# A nanobody against a Mesoplasma tRNA deaminase

On the tRNA(adenine(34)) deaminase from Mesoplasma, a loop carrying acidic, hydrophobic and basic side chains lies beside a helix with a similarly mixed face. This is the surface our nanobody covers. Every structure and binding outcome here is a computed prediction, untested by experiment.

Target: MINLEKYIKEIKIKNDAKDVPVFACLIKNEKIIFKAYNNSYKKWKITGHAEINVINKASQKNKSGNLSEYTLFTTLEPCLMCYGAIKQAKINNVTYLTENIKMSFRNYVNIDEIKIDIKKLDNSKTEANYIKIISDFFKKKRN

Starting nanobody: DVQLQASGGGSVQAGGSLRLSCVASQNIDKFLRLGWYRQVPGSQRERVALIDDYGSGNAGSVEGRFTISRDNAKNSIYLQMNNLKPEDSAVYYCRAVGEDTYWGQGTQVTVSS

The predicted pose of the binder on its target:
């Protein structure tokens, strides 16, 4: 089983302090094969979200646009942009740790149009720890 | 310890309105996230509406019909539900997230055709 607490702690170390703290990975046979963090601020790239970074890393390494054999895990529910990348990569299974209140793809896409299995992981304690990390990030941005 | 008391459920005809309330035993300013979820038997709880210090958001299925709000002075969060549909029938739970996660006991909403 994947130790989510390890990667939640790693966000503080691996994420640039000015980037929204998000971790994403691609899983095959219950093992993490690729992982990435949000770097949109660090790289000055609007598309530098963790989900897109990990999809690109896998596509480049595999020399393929078809990632259907992987499950995508991401700490924050995908935004509309990342949902599009997930579909383009032919990923059929996505799990996330907590909801993206303002920018969720679910705010823009009708439930009948969602053919990808995208579901919330049932882990309330790890979710609360992660929400604390996100909350602390946004408090610093305001100050 | 934090206790959440949900109320305001009931039976209503399709197209009607209900207002759910959730009162916390502690100051809700302490919490990082507040919200409403709902559950039908045999399914997982699903997000309905969430609010934090930076904004709010609804599930797409209730967009334009439901509004989450809070009143810090009354230690309360609310869910105004308009234009109710039979598919909105569920047990509605309030949730607060801080150092830990706290759930209310739920309130039943039943919408008949």
């Amino acid at each position: 089983m994947i130790n989510l607490e390890k990667y939640i702690k790693e966000i503080k170390i691996k994420n640039d302090a000015k980037d929204v703290p998000v971790f994403a990975c691609l899983i095959k046979n219950e093992k993490i094969i690729f992982k990435a963090y949000n770097n949109s601020y660090k790289k000055w790239k609007i598309t530098g979200h963790a989900e897109i970074n990990v999809i690109n890393k896998a596509s480049q390494k595999n020399k393929s646009g078809n990632l259907s054999e992987y499950t995508l895990f991401t700490t924050l529910e995908p935004c509309l942009m990342c949902y599009g990348a997930i579909k383009q990569a032919k990923i059929n299974n996505v799990t996330y740790l907590t909801e993206n209140i303002k920018m969720s793809f679910r705010n823009y896409v009708n439930i009948d149009e969602i053919k990808i299995d995208i579901k919330k992981l049932d882990n309330s304690k790890t979710e609360a720890n992660y929400i604390k990390i996100i909350s602390d990030f946004f408090k610093k941005k305001r100050n | 310890d934090v206790q959440l008391q949900a109320s305001g459920g009931g039976s209503v005809q399709a197209g009607g309105s209900l207002r759910l309330s959730c009162v916390a035993s502690q100051n809700i300013d302490k919490f990082l996230r507040l919200g409403w979820y709902r559950q039908v038997p045999g399914s997982q709880r699903e997000r309905v509406a969430l609010i934090d210090d930076y904004g709010s958001g609804n599930a797409g299925s209730v967009e334009g019909r439901f509004t989450i709000s809070r009143d810090n002075a009354k230690n309360s969060i609310y869910l105004q539900m308009n234009n109710l549909k039979p598919e909105d029938s569920a047990v509605y739970y309030c949730r607060a997230v801080g150092e830990d996660t706290y759930w209310g006991q739920g309130t039943q909403v039943t919408v008949s055709s």

Residues are numbered sequentially along each chain, without an antibody scheme. At the outset, binder Arg33, Tyr37 and Leu50 gather around Glu99 in the target's loop, while binder Leu32 and Val97 rest against Ile131 on its helix. Each round makes substitutions in the baseline, the best design so far.

## CDR3 and CDR2 along the helix

Round 1 tries R95K, which is predicted to bind worse. In CDR3, both arginine and lysine form a salt bridge with target Glu127 and sit near the like charge of target Lys120, so the contacts do not explain the drop.

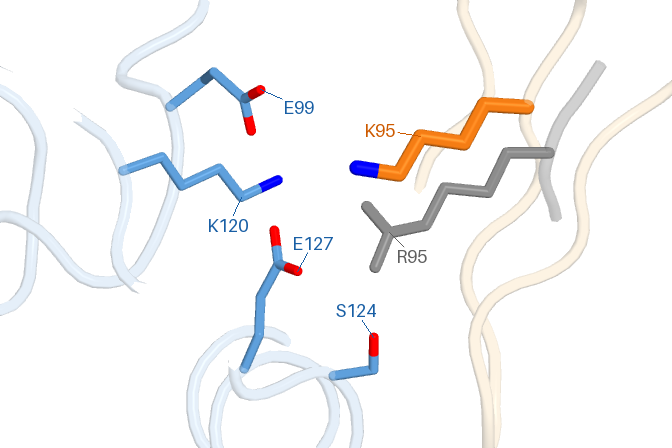
R95K, with the old side chain in gray, the new one in orange, and target Glu99, Lys120, Ser124 and Glu127 in blue. These views use one predicted model apiece and draw its polar contacts as dashes; the description keeps to bonds found in a majority of the models.

In round 2, Y54F ranks higher and becomes the baseline. This CDR2 residue keeps its backbone hydrogen bond to target Lys102 and its packing against Phe138 and Arg142, and now reaches Lys139 too. Without the hydroxyl, the ring may settle more comfortably among these target side chains.

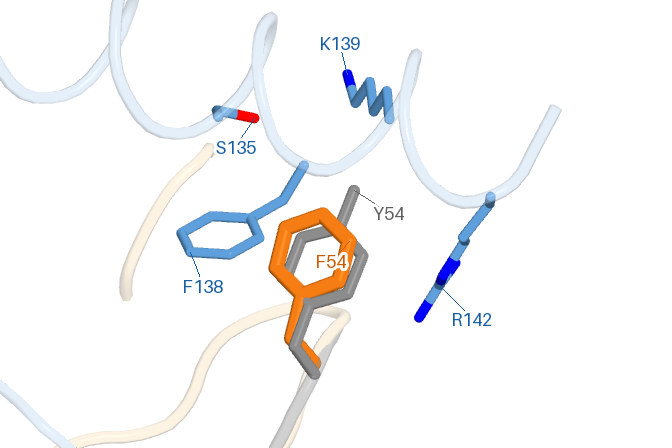
Y54F beside target Ser135, Phe138, Lys139 and Arg142.

## Around the target's loop and strand

Round 3, N58Y, leaves predicted binding about the same. Either side chain at this CDR2 position only grazes target Asn107, and the baseline keeps asparagine.

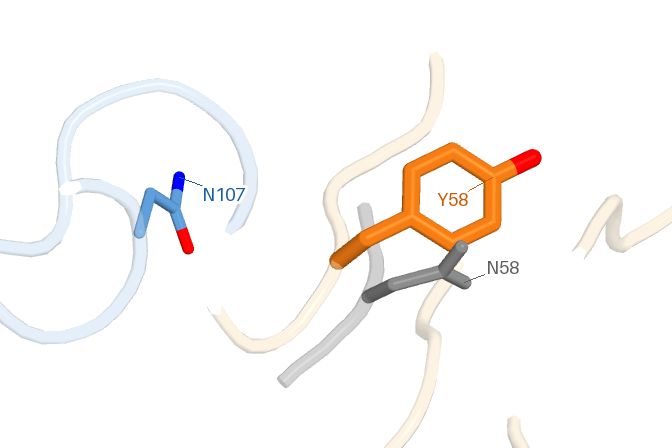
N58Y near target Asn107.

With R95Y in round 4, the design ranks about level with the baseline and is set aside. Tyrosine replaces the salt bridge and the nearby like charge with hydrogen bonds to target Lys120 and Glu127, while binder Asp100 and Thr101 gain contacts with target Ser124. These gains may roughly offset the lost ion pair.

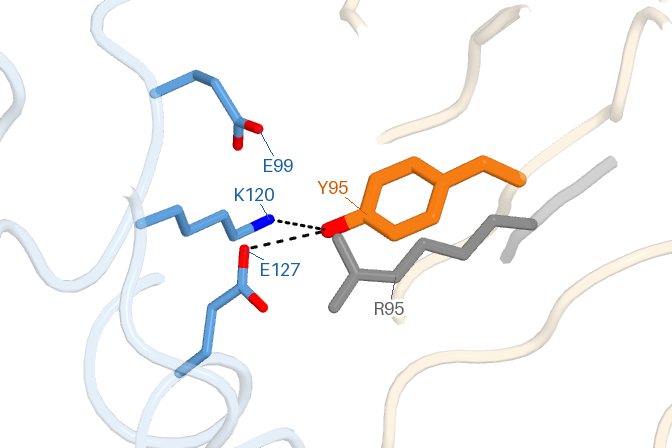
R95Y with target Glu99, Lys120 and Glu127.

Round 5 brings L50Q, and predicted binding is weaker. Leucine in CDR2 lies against target Glu99 and Ile101, whereas glutamine keeps only Ile101. Despite some new contacts elsewhere, binder Arg33 and Asp52 lose their packing on that isoleucine, suggesting that a hydrophobic residue here helps organize its neighbors.

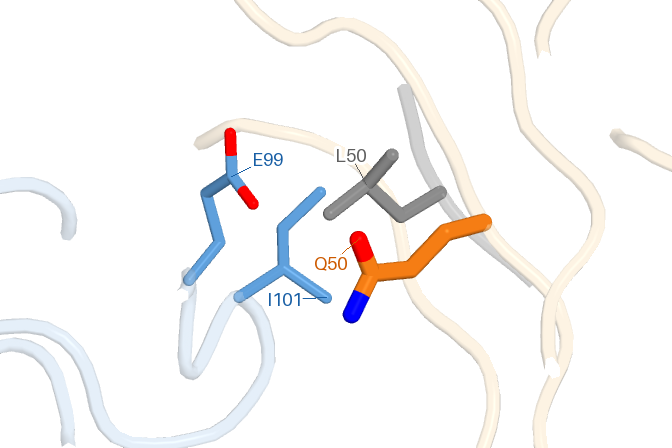
L50Q next to target Glu99 and Ile101.

## The CDRs across loop and helix

Round 6 combines D53G + S56R + V97Y + D100Y and ranks far lower. Beforehand, binder Asp53 makes a backbone hydrogen bond to target Arg142, Val97 sits against target Ala128 and Ile131, and the other two positions are peripheral. The variant cannot be placed reliably on the target. Tyrosine may be too bulky at 97, but no single substitution can be blamed.

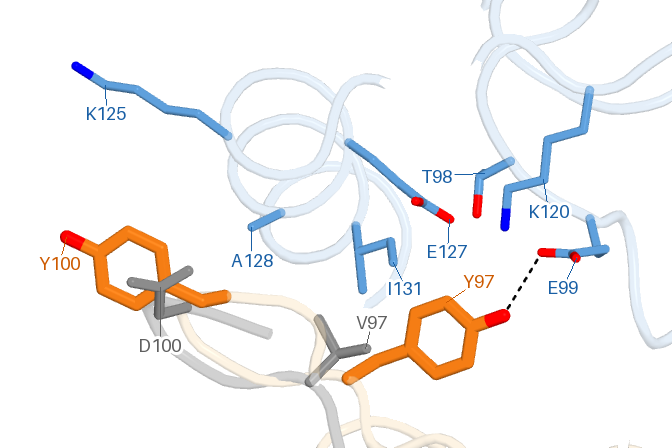
V97Y and D100Y, with target residues including Lys125, Glu127, Ala128 and Ile131.

In round 7, R33K + S56T + G98D + D100I is predicted to bind much worse. The last three positions have only glancing contact in the baseline. Arg33 in CDR1, however, forms a salt bridge with target Glu99, hydrogen bonds to that residue's backbone and to Thr98, and leans on Ile101 and Ile131. Losing it is a plausible cause, though the variant yields no trustworthy complex to inspect.

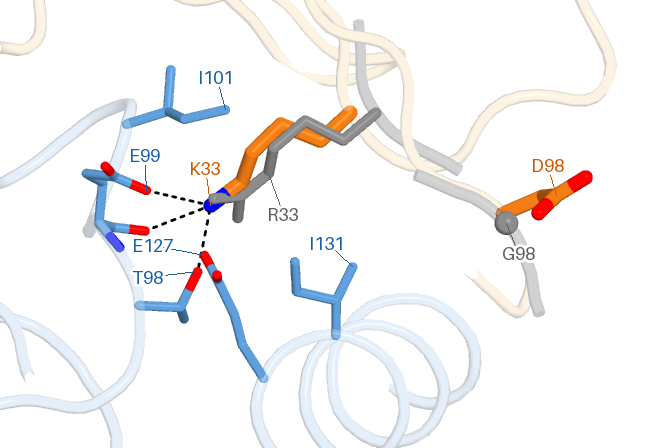
R33K and G98D with target Thr98, Glu99, Ile101, Glu127 and Ile131.

Round 8 makes R33Y alone, and predicted binding is far weaker. Tyrosine still touches target Glu99, Ile101 and Ile131 and adds a hydrogen bond to Glu127, but arginine's polar bonds to the loop are gone. New salt bridges from framework Arg47 to target Glu77 and Glu99 do not make up the difference. Position 33 seems to need arginine's combination of charge and several hydrogen bond donors.

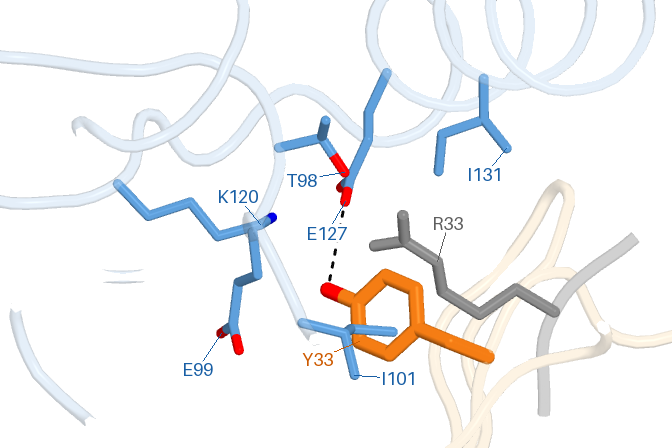
R33Y among target residues including Thr98, Glu99, Ile101, Glu127 and Ile131.

Round 9, G55R + V97I + G98L + T101G, is predicted to bind better, and all four substitutions enter the baseline. Where glycine hardly reached the target, Arg55 lies against its Lys102 and Phe138, despite the lysine's like charge. Ile97 keeps valine's partners with a slightly larger side chain, and positions 98 and 101 remain marginal.

Elsewhere, binder Tyr37 gains a hydrogen bond to target Lys120, Asp53 gains a salt bridge to target Lys139, and Phe54 trades target Arg142 for Ile134. Fuller packing may explain the gain, but the credit belongs to the set.

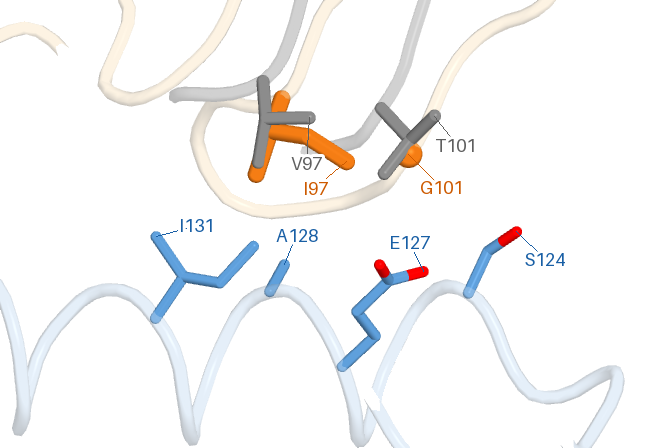
V97I and T101G facing target Ser124, Glu127, Ala128 and Ile131.

In round 10, R33Y + F54D + R95Q + G101L ranks much lower. No dependable binding geometry emerges. The set removes Arg33's bonds to the loop, Phe54's ring against the helix and Arg95's salt bridge, and adds bulk at 101. Since R33Y is already damaging alone, this says little about the other three.

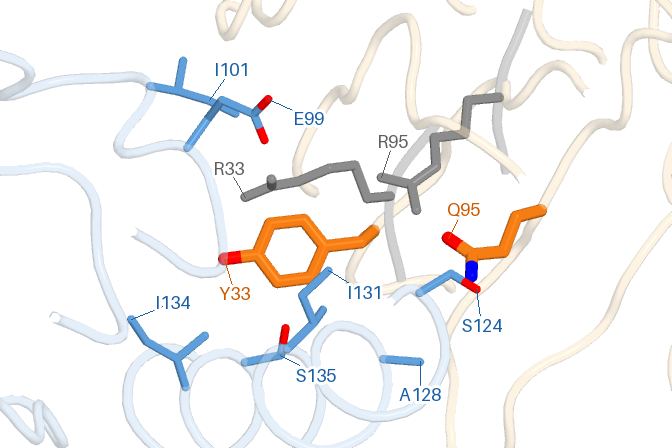
R33Y and R95Q, with target residues including Glu99, Ile101, Ser124 and Ile131.

## CDR3 near the start of the helix

Round 11 introduces I97P, which is predicted to bind far worse. Isoleucine covers target Ala128 and Ile131, while the proline variant's position on the target is uncertain. Proline restricts the backbone and lacks an amide hydrogen, so it may distort CDR3 as well as remove packing.

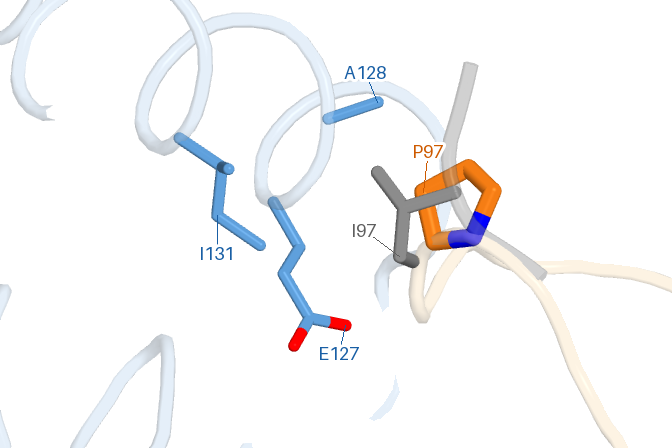
I97P laid onto the earlier design's pose, beside target Glu127, Ala128 and Ile131.

G101N, in round 12, makes predicted binding much weaker. Glycine only skims target Ser124 and Ala128, whereas asparagine presses against Ser124 and hydrogen bonds to its backbone. Yet binder Arg95 loses its hydrogen bond to that serine, Asp100 loses one to the backbone of target Lys125, and Phe54 parts from target Lys139. The added side chain may disturb a close fit that glycine allows.

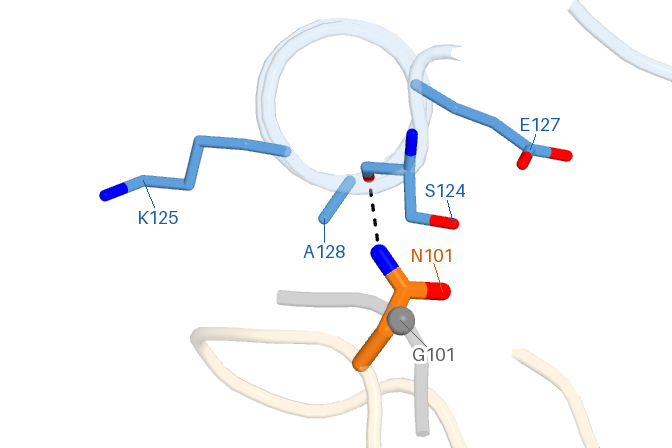
G101N with target Ser124, Lys125, Glu127 and Ala128.

## From the rim to the target's loop

Round 13 returns to N58Y, which ranks higher and is carried forward. Asparagine has no consistent target contact here, and tyrosine just brushes Ile101 and Asn107. Binder Arg55 gains packing on target Ile101 and Asp100 a hydrogen bond to target Ser124, while the contacts that Tyr37, Asp53 and Phe54 gained in round 9 disappear. This exchange offers no clear explanation, but the contrast with round 3 suggests that the substitution's value depends on the surrounding sequence.

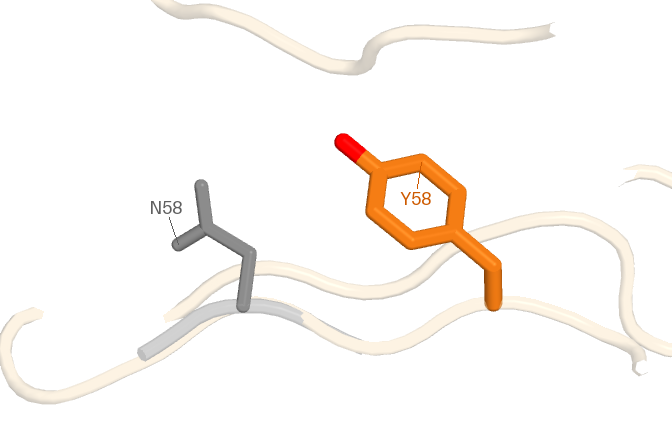
N58Y, with the old binder laid onto the new pose and no target residue close enough to draw.

Round 14 tests E99D in the binder's CDR3, with predicted binding essentially unchanged. Both acids make only faint contact with target Lys125 and Ala128, so length probably matters little. Glutamate stays.

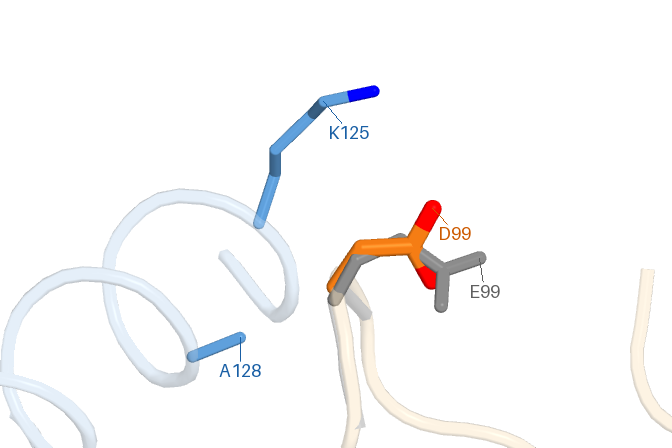
Binder E99D near target Lys125 and Ala128.

In round 15, S56V ranks about the same and is not adopted. The hydrogen bond to target Lys102 comes from this residue's backbone, which may be why valine serves equally well, although binder Asp52 loses contact with target Ile101.

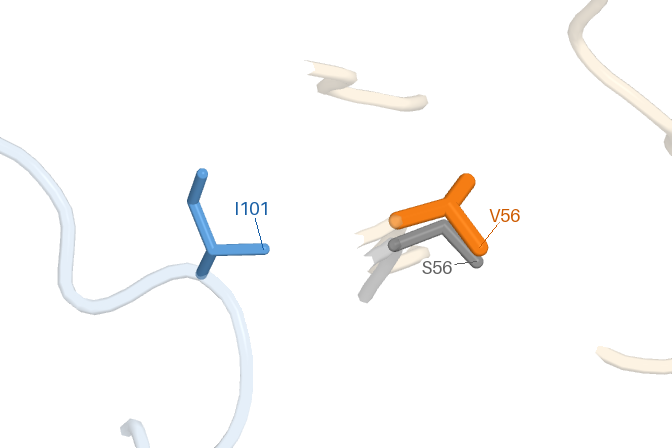
S56V beside target Ile101.

Round 16 applies I28V + R33M + R55D + E99D, and the design is predicted to bind worse. Met33 retains only target Ile101 of arginine's partners, and Asp55 retains only target Lys102. Binder positions 28 and 99 have little or no contact either way. Binder Ser56 loses its backbone hydrogen bond, while Gly60 gains one with the backbone of target Arg106. The lost arginine contacts are the likeliest cause, though neither substitution is tested alone.

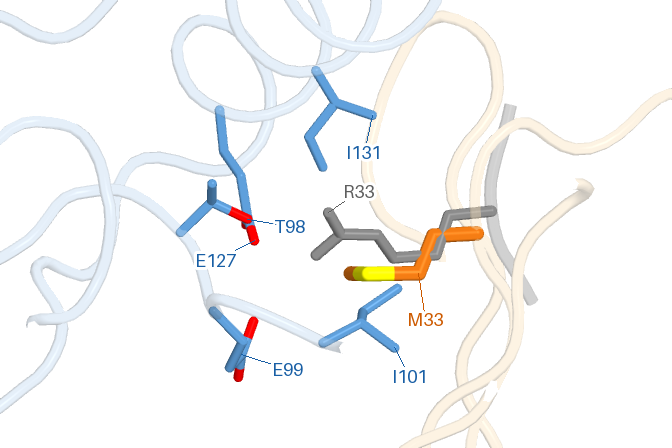
R33M with target Thr98, Glu99, Ile101, Glu127 and Ile131.

## The whole interface

The best design is the baseline from round 13. It carries Y54F + G55R + N58Y + V97I + G98L + T101G, ranks far higher than the start and has a confidently predicted interface.

Final nanobody: DVQLQASGGGSVQAGGSLRLSCVASQNIDKFLRLGWYRQVPGSQRERVALIDDFRSGYAGSVEGRFTISRDNAKNSIYLQMNNLKPEDSAVYYCRAILEDGYWGQGTQVTVSS

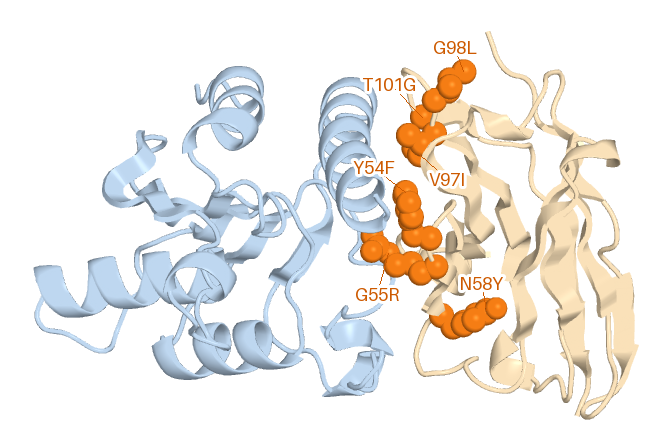
The final complex, with the target in pale blue, the binder in pale orange and side chains that differ from the start as orange spheres.

At the target's loop, the predictions favor arginine at binder position 33, bonded to target Thr98 and Glu99, and hydrophobic Leu50 against target Glu99 and Ile101. Framework Tyr37 and Arg47 complete this cluster.

Along the helix, they favor phenylalanine at 54 near target Phe138, and a branched aliphatic residue at 97 over target Ala128 and Ile131. At 95, arginine and tyrosine do about equally well, and lysine less so. Arg55 spans loop and helix, though its benefit is seen only as part of a set, and Tyr58 helps once that set is present. Binder positions 56 and 99 tolerate valine and aspartate, respectively.

The predictions argue against giving up Arg33, or placing glutamine at 50, proline at 97 or asparagine at 101. They favor designs that add contacts while preserving the bonds to the target's loop and the close fit along its helix.